An exposed, strand-rich protein surface poses a chemical problem: acidic side chains that prefer water sit beside greasy ones that prefer cover, and a binder must accommodate both. Here that surface belongs to a DUF4625 domain-containing protein from an Ignavibacteriota bacterium, possibly just one domain of it. All structures and changes in binding below are predicted, not measured.

Target sequence: MKFVNFLLLFTFLLVTSCSNKPEPNLELFSPEAFAFDVGDYWEVNAEVYAKGFDYKESGDTVISKLVYWIDLVSPKGDTLKSIFDDSIEEYSNKVIPEMSLEAQLEIDTSYVKGNYKFIFNVKDDISKQKKSITAKFELE

Starting antibody Fv, heavy and light chains: VH: QVQLQESGPGLVKPSETLSLTCSVSGASNIYSPSIWIRQPAGKGLEWIGRFENEDSIDYNPSLRSRVTMSVDTSKNQFSLKLTSVTAADTAVYYCARGKGYRVGHYTIAYWGQGTLVTVSS VL: DIQMTQSPATLSASVGDRVSITCRASQSISSFLAWYQQKPGKAPKLLIYKASTLQSGVPSRFSGSGSGSEFTLTISSLQPDDFAIYYCQQDYSVPLTFGQGTKVEIK

Predicted starting complex, target first:
Amino acid sequence: MKFVNFLLLFTFLLVTSCSNKPEPNLELFSPEAFAFDVGDYWEVNAEVYAKGFDYKESGDTVISKLVYWIDLVSPKGDTLKSIFDDSIEEYSNKVIPEMSLEAQLEIDTSYVKGNYKFIFNVKDDISKQKKSITAKFELE
Amino acid sequence: QVQLQESGPGLVKPSETLSLTCSVSGASNIYSPSIWIRQPAGKGLEWIGRFENEDSIDYNPSLRSRVTMSVDTSKNQFSLKLTSVTAADTAVYYCARGKGYRVGHYTIAYWGQGTLVTVSS
Amino acid sequence: DIQMTQSPATLSASVGDRVSITCRASQSISSFLAWYQQKPGKAPKLLIYKASTLQSGVPSRFSGSGSGSEFTLTISSLQPDDFAIYYCQQDYSVPLTFGQGTKVEIK
Repeated sequence: MKFVNFLLLFTFLLVTSCSNKPEPNLELFSPEAFAFDVGDYWEVNAEVYAKGFDYKESGDTVISKLVYWIDLVSPKGDTLKSIFDDSIEEYSNKVIPEMSLEAQLEIDTSYVKGNYKFIFNVKDDISKQKKSITAKFELE
Repeated sequence: QVQLQESGPGLVKPSETLSLTCSVSGASNIYSPSIWIRQPAGKGLEWIGRFENEDSIDYNPSLRSRVTMSVDTSKNQFSLKLTSVTAADTAVYYCARGKGYRVGHYTIAYWGQGTLVTVSS
Repeated sequence: DIQMTQSPATLSASVGDRVSITCRASQSISSFLAWYQQKPGKAPKLLIYKASTLQSGVPSRFSGSGSGSEFTLTISSLQPDDFAIYYCQQDYSVPLTFGQGTKVEIK
């Protein structure tokens, strides 16, 4: 009786382990940001790459979803939270290894010149993992 | 596709609290500004408030003493409470979501269908 | 608070007409101005933001112009679907405020 119960628990654990996809491990890399002086404002383009995010299956379709928002850090260190947000939902017949997270923003000329930072906050909407990375740029 | 849906009681008694919830679907991102706007019958639009995060909440000064907004990220929902209501608070209430285009500036790009709240005995 | 004043309050026009709606702010709001369309029983729909940028999916007959304190929404050739109420809204500073609306109706 004890031996049979132990075997059933062990079999149950093995079945759940064998059916699991690789454990997600969200990573962000290659942050870039660059500001263009357009006259009355700066246009800032920024990009970060993500990998290790989770996916779900619906029939033959693989679905991945990342949500991200950006905080702005001024040269003095003041932070303006959530100045941009977006999401990427990808449908594919294969697991998607990477996504590019892009942002295009305008910064008004009332902002002082100097060294700024974007903090990219990225949430995997499937695994619920969250990571952040900094992209630096200068307003000249 | 971002979709917003208001829910809550359509009838509220005077002096009680109006309580509404907005469910966000299609984008599952609740980290954009969460916005409430109202419109009395046959009248213009009134911005109630904007919730960006716990440290960045703005309320219309005309309502500030009576209004509270909150966000539940686990349910992709945000909520409005308006206390001590009177007949003047009867309106269609819209939840909405902002989309940033310039630092510190947002369009009101996504709107719920609206829900009528009537304040009456 | 920034007061937004629209004119005219009501505009009667025929299909094919070019129509314009003016919005004035009580102070400079730079280009932080949006236009919305609202049909009966429906939520407002964003048409234009940043004074002149057309929202995705909005027909090109809609255009916006102006900066500072005076702004104009123009419909180059009015269509049956365009009979509605139009609102301007400033997003320069809180509280965010709307114009009182302009009703565009069939002549």

Numbering runs sequentially along each chain. At the start, heavy R97 forms a salt bridge with target D85, while heavy R102 and light K50 each form one with target E106. Heavy V103 rests against target L72 and Y111 and makes a backbone hydrogen bond with target E106. Each candidate is compared with the parent sequence, the best design so far.

## Candidate 1

Problem: What does heavy S32D, in CDR-H1, do?

Solution: It is predicted to weaken binding greatly. The serine grazes target D85, and with aspartate the model finds no reliable pose. Repulsion between neighbouring carboxylates is a likely cause.

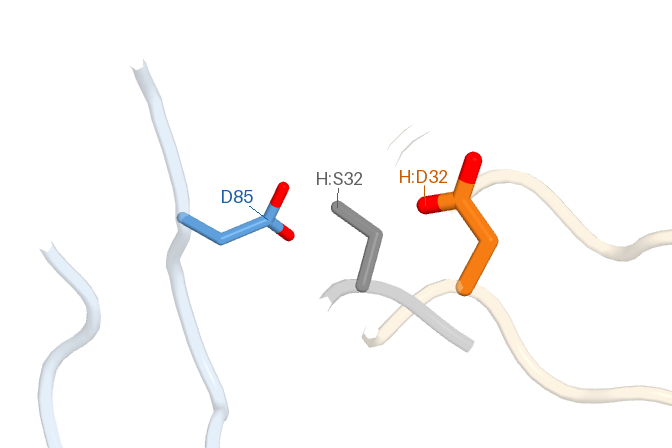
Heavy S32D beside target D85, with the old side chain gray, the new one orange and the target blue. The close-ups each come from a single predicted structure, whose polar contacts are dashed; only those that persist from model to model count as bonds in the text.

## Candidate 2

Problem: How does heavy Y31N, also in CDR-H1, fare?

Solution: It underperforms in silico. The tyrosine only brushes target S82, yet asparagine leaves the placement uncertain. The ring may supply useful bulk, though so faint a contact explains little.

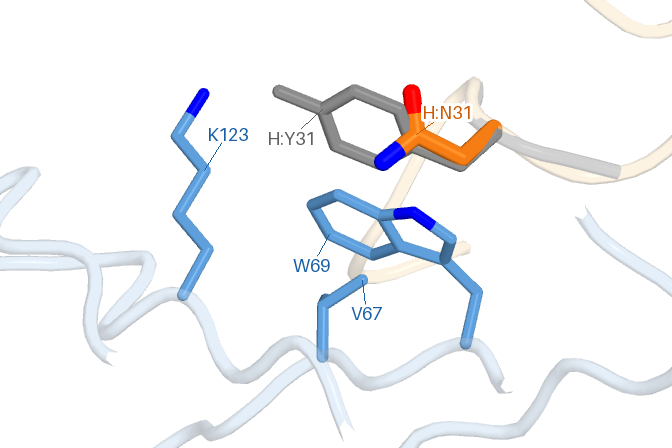
Heavy Y31N overlaid on the parent pose, with target V67, W69 and K123.

## Candidate 3

Problem: What follows from heavy Y31H+Y101H, in CDR-H1 and CDR-H3?

Solution: The pair is predicted to be very harmful. Heavy Y31 lightly touches target S82, and heavy Y101 skims target L105 and E106; the variant has no dependable pose. Histidine is smaller and more polar than tyrosine, but the loss cannot be divided between the changes.

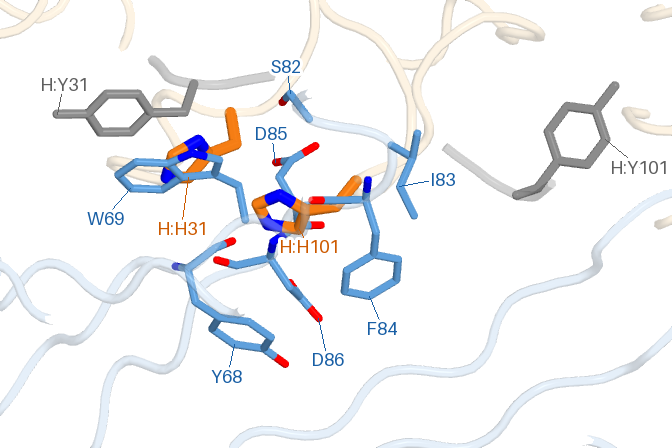
Heavy Y31H+Y101H on the parent pose, near target W69, F84 and D85.

## Candidate 4

Problem: What is the effect of heavy R102Q, in CDR-H3?

Solution: Predicted binding weakens sharply. The arginine lies against target Y41 and E106 and forms a salt bridge with the latter. Glutamine is shorter and neutral, so it cannot pair charges, which probably explains why no convincing complex emerges.

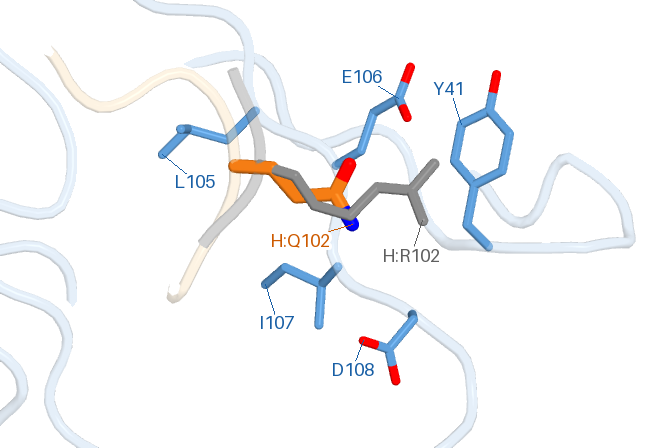
Heavy R102Q with target Y41, E106 and D108.

## Candidate 5

Problem: How does heavy G100R, in CDR-H3, compare?

Solution: This change is predicted to be harmful. The glycine just reaches target I83 and F84, and arginine yields no trustworthy pose. A long, charged side chain probably suits this hydrophobic spot poorly, despite the acids nearby.

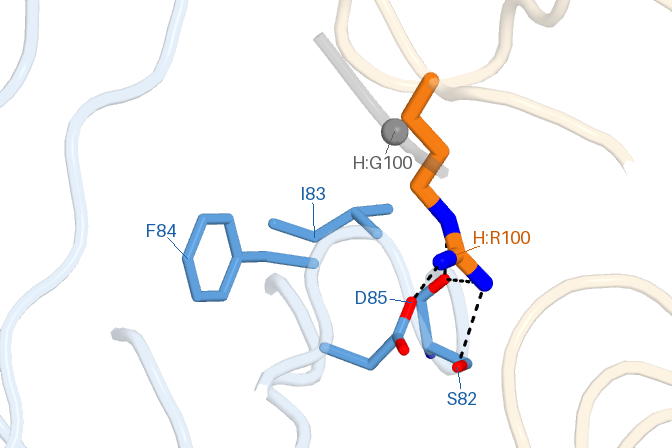
Heavy G100R with target S82, I83, F84 and D85.

## Candidate 6

Problem: What comes of heavy N53P+G104L, in CDR-H2 and CDR-H3?

Solution: The candidate underperforms badly in silico. Neither original residue holds a steady target contact, so contacts do not explain why the pose becomes uncertain. Proline restricts the backbone and leucine adds bulk; either might disturb a loop.

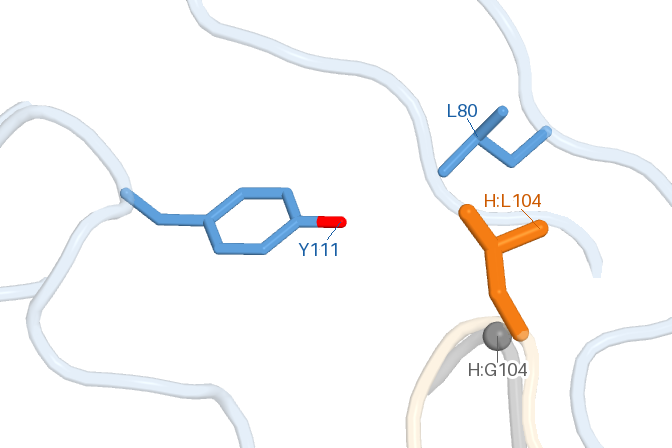
Heavy G104L with target L80 and Y111.

## Candidate 7

Problem: What happens with heavy N29D plus light F32W, in CDR-H1 and CDR-L1?

Solution: Together they are predicted to weaken binding. Neither parent residue touches the target consistently, and the variant cannot be placed with confidence. Extra negative charge near an acidic surface could be responsible, but so could the larger ring. The parent sequence remains the starting design.

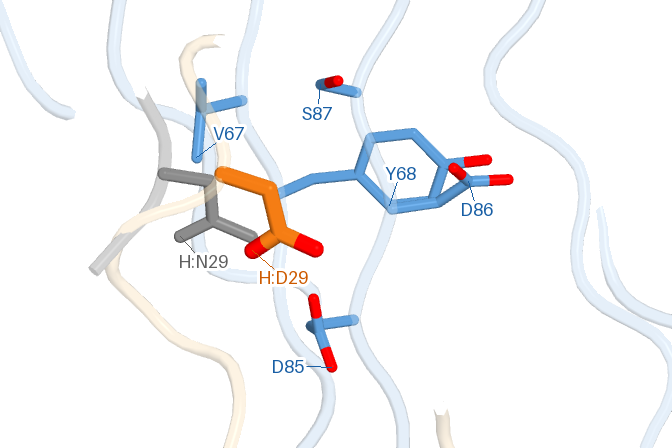
Heavy N29D on the parent pose, near target V67, D85 and D86.

## Candidate 8

Problem: How does the complex respond to heavy Y31T+Y101M?

Solution: The prediction is much weaker binding. Both rings go, one from beside target S82 and one from beside target L105 and E106, and no reliable pose remains. As with the histidines, the tyrosines may matter more than their light contacts suggest, though heavy 101 is not changed alone.

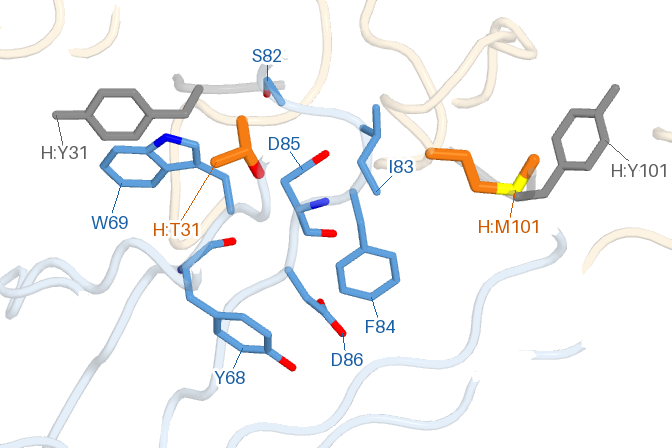
Heavy Y31T+Y101M on the parent pose, near target W69, S82 and F84.

## Candidate 9

Problem: What does heavy G98Y+R102Y do within CDR-H3?

Solution: It is predicted to be severely harmful. Heavy G98 skirts target D85, where a ring may not fit, and tyrosine at heavy 102 cannot keep the salt bridge to target E106. Either could account for the unsettled pose.

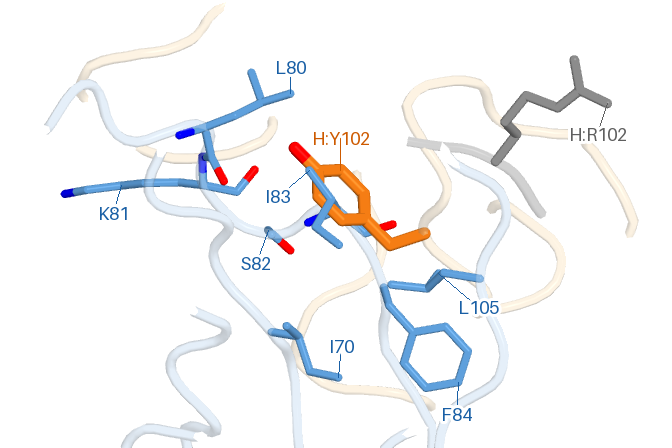
Heavy R102Y on the parent pose, with target L80, I83, F84 and L105.

## Candidate 10

Problem: What results from heavy G100A+G104N, both in CDR-H3?

Solution: The pair is predicted to strengthen binding and becomes the parent sequence. Alanine keeps glycine's light touch on target I83 and F84 and extends it to L105. Heavy 104, previously without a steady contact, now hydrogen-bonds to target Y111, and heavy K99 gains a hydrogen bond to the backbone of target D85. A methyl group plausibly fits where arginine does not, and replacing glycines may steady the loop, but neither change can be credited alone.

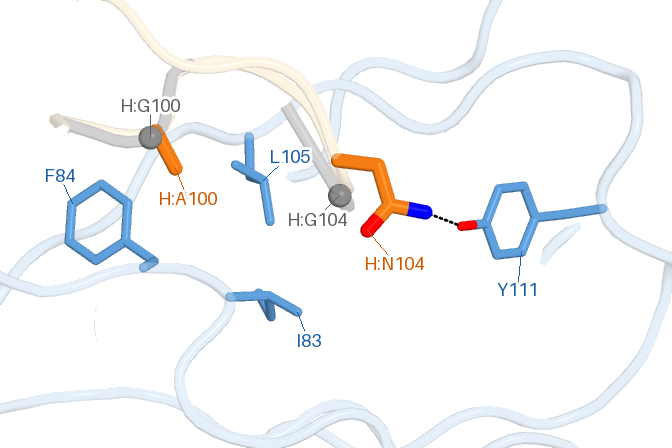
Heavy G100A+G104N with target I83, F84, L105 and Y111.

## Candidate 11

Problem: How does heavy G26F+R102Y, in CDR-H1 and CDR-H3, perform?

Solution: It underperforms by a wide margin in silico. Heavy G26 grazes target K65, heavy R102 pairs with target E106, and replacing both leaves no credible pose. Losing the salt bridge would fit the glutamine result, although the phenylalanine may contribute.

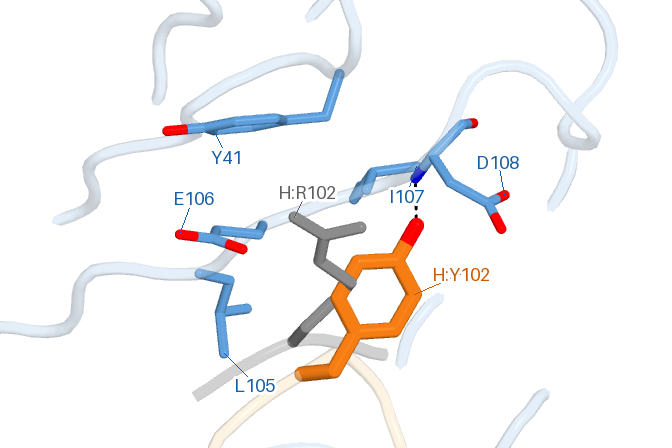
Heavy R102Y with target Y41, E106 and D108.

## Candidate 12

Problem: What is the outcome of heavy E52T+N53S, in CDR-H2?

Solution: This candidate outperforms the parent sequence in silico and replaces it. Heavy 52 has no steady target contact before or after, and heavy 53 gives up a faint touch on target K81. Contacts therefore do not explain the gain; shedding a negative charge near an acidic target is one possibility.

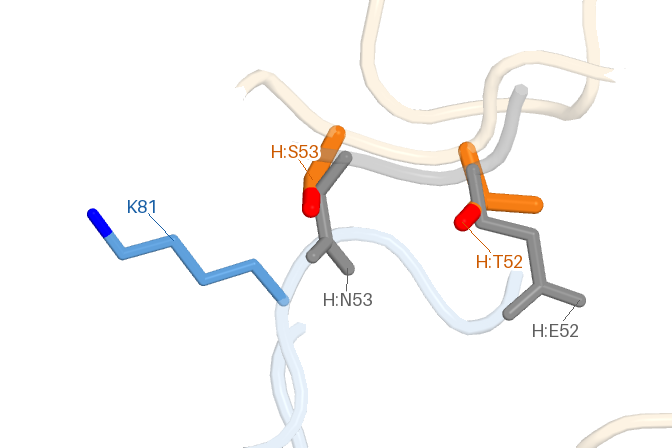
Heavy E52T+N53S with target K81.

## Candidate 13

Problem: What do heavy A109D and light V94Y, in CDR-H3 and CDR-L3, do together?

Solution: They are predicted to weaken binding considerably. Neither position contacts the target steadily in either form. Elsewhere, heavy V103 gains packing against target I107, but heavy Y101 loses its backbone hydrogen bond with target E106, suggesting an indirect shift of CDR-H3.

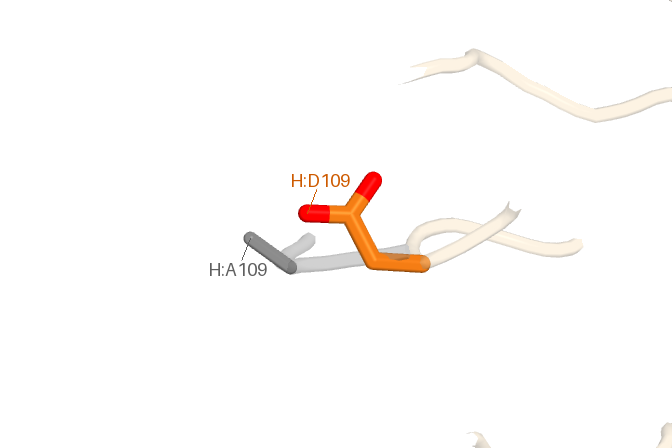
Heavy A109D, with no target residue close enough to draw.

## Candidate 14

Problem: What about heavy A109D alone?

Solution: It is predicted to be harmful, though less so than the pair, implying that light V94Y adds to the cost. Heavy 109 still makes no steady contact. Heavy Y31 gains packing on target W69, and heavy V103 trades target L105 for I107. However, the salt bridge from heavy R97 to target D85 disappears, as does the backbone bond from heavy Y101 to target E106. The new carboxylate may distract heavy R97 or reshape the loop.

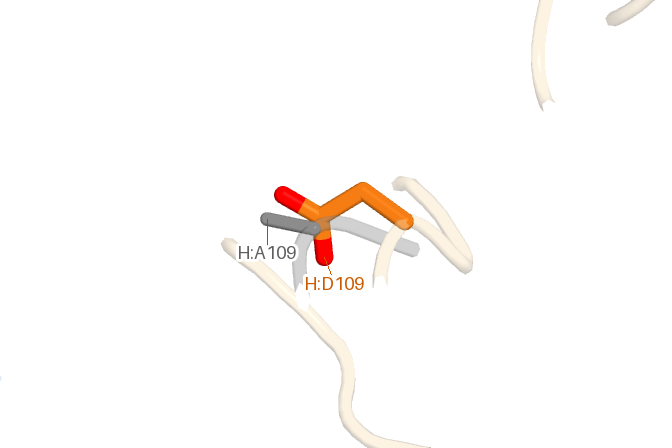
Heavy A109D alone, with no target residue in drawing range.

## Candidate 15

Problem: How does light F32L, in CDR-L1, affect the complex?

Solution: The change is predicted to be helpful and is carried forward. Neither side chain touches the target steadily. Heavy Y31 takes over from heavy N29 against target W69, and heavy V103 adds target I107. The smaller leucine may let the heavy loops settle differently. Both gains also appear in candidate 14, but here the polar bonds are not lost.

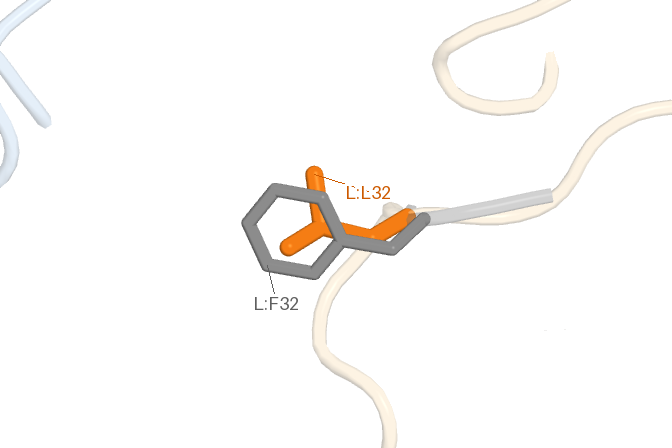
Light F32L, with no target residue near enough to show.

## Candidate 16

Problem: What follows from heavy Y31F+R102N?

Solution: A large loss of binding is predicted, with no secure pose. Heavy Y31 now lies against target W69 and hydrogen-bonds through the backbone with target S82, contacts that phenylalanine could in principle keep. Asparagine cannot replace the salt bridge from heavy R102 to target E106, making it the likelier, though unproven, cause.

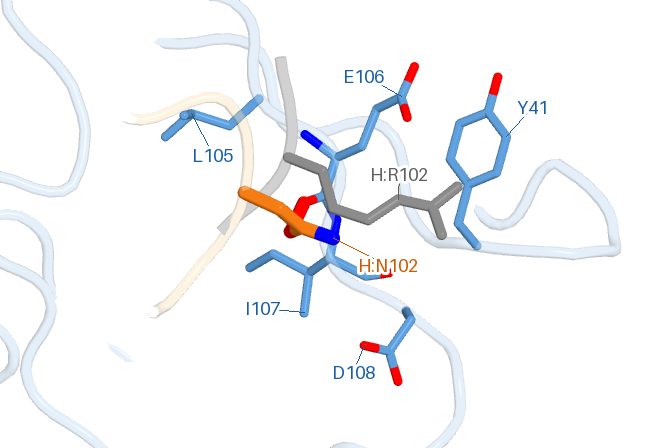
Heavy R102N with target Y41, E106 and D108.

## What this target wants

The best design is candidate 15, carrying heavy E52T+N53S+G100A+G104N and light F32L. It far outperforms the start in silico, and its interface is modelled with confidence.

Final sequences: VH: QVQLQESGPGLVKPSETLSLTCSVSGASNIYSPSIWIRQPAGKGLEWIGRFTSEDSIDYNPSLRSRVTMSVDTSKNQFSLKLTSVTAADTAVYYCARGKAYRVNHYTIAYWGQGTLVTVSS VL: DIQMTQSPATLSASVGDRVSITCRASQSISSLLAWYQQKPGKAPKLLIYKASTLQSGVPSRFSGSGSGSEFTLTISSLQPDDFAIYYCQQDYSVPLTFGQGTKVEIK

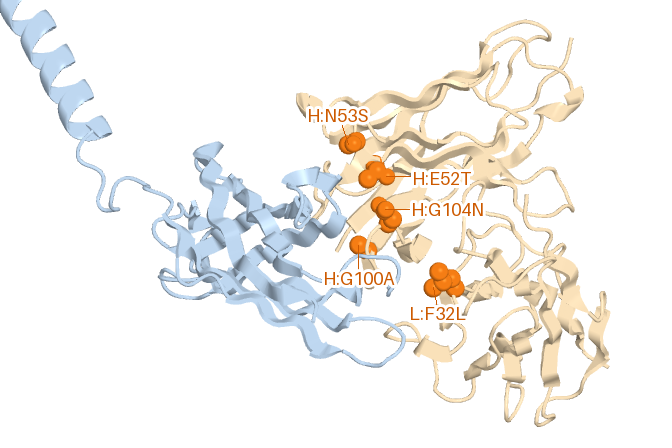
The final complex, target pale blue and binder pale orange, with changed side chains as orange spheres.

The predictions favor positive charges placed at the target's acids: heavy R102 and light K50 at target E106, and heavy K99 at target D86. Heavy Y101 and V103 also hold target E106 backbone to backbone.

The greasy patches are best served by a small heavy A100 on target F84, heavy V103 against target L72, L105, I107 and Y111, and the ring of heavy Y31 on target W69. Neutral polar residues suit the rest: heavy S32 hydrogen-bonds to target D85, and heavy N29 to the backbone of target Y68 and D86. Away from direct contact, leucine is preferred to phenylalanine at light 32, and the threonine and serine pair at heavy 52 and 53 to the original one.

The predictions argue against replacing heavy R102 or Y31, putting arginine at heavy 100, or adding aspartate at heavy 32 or 109.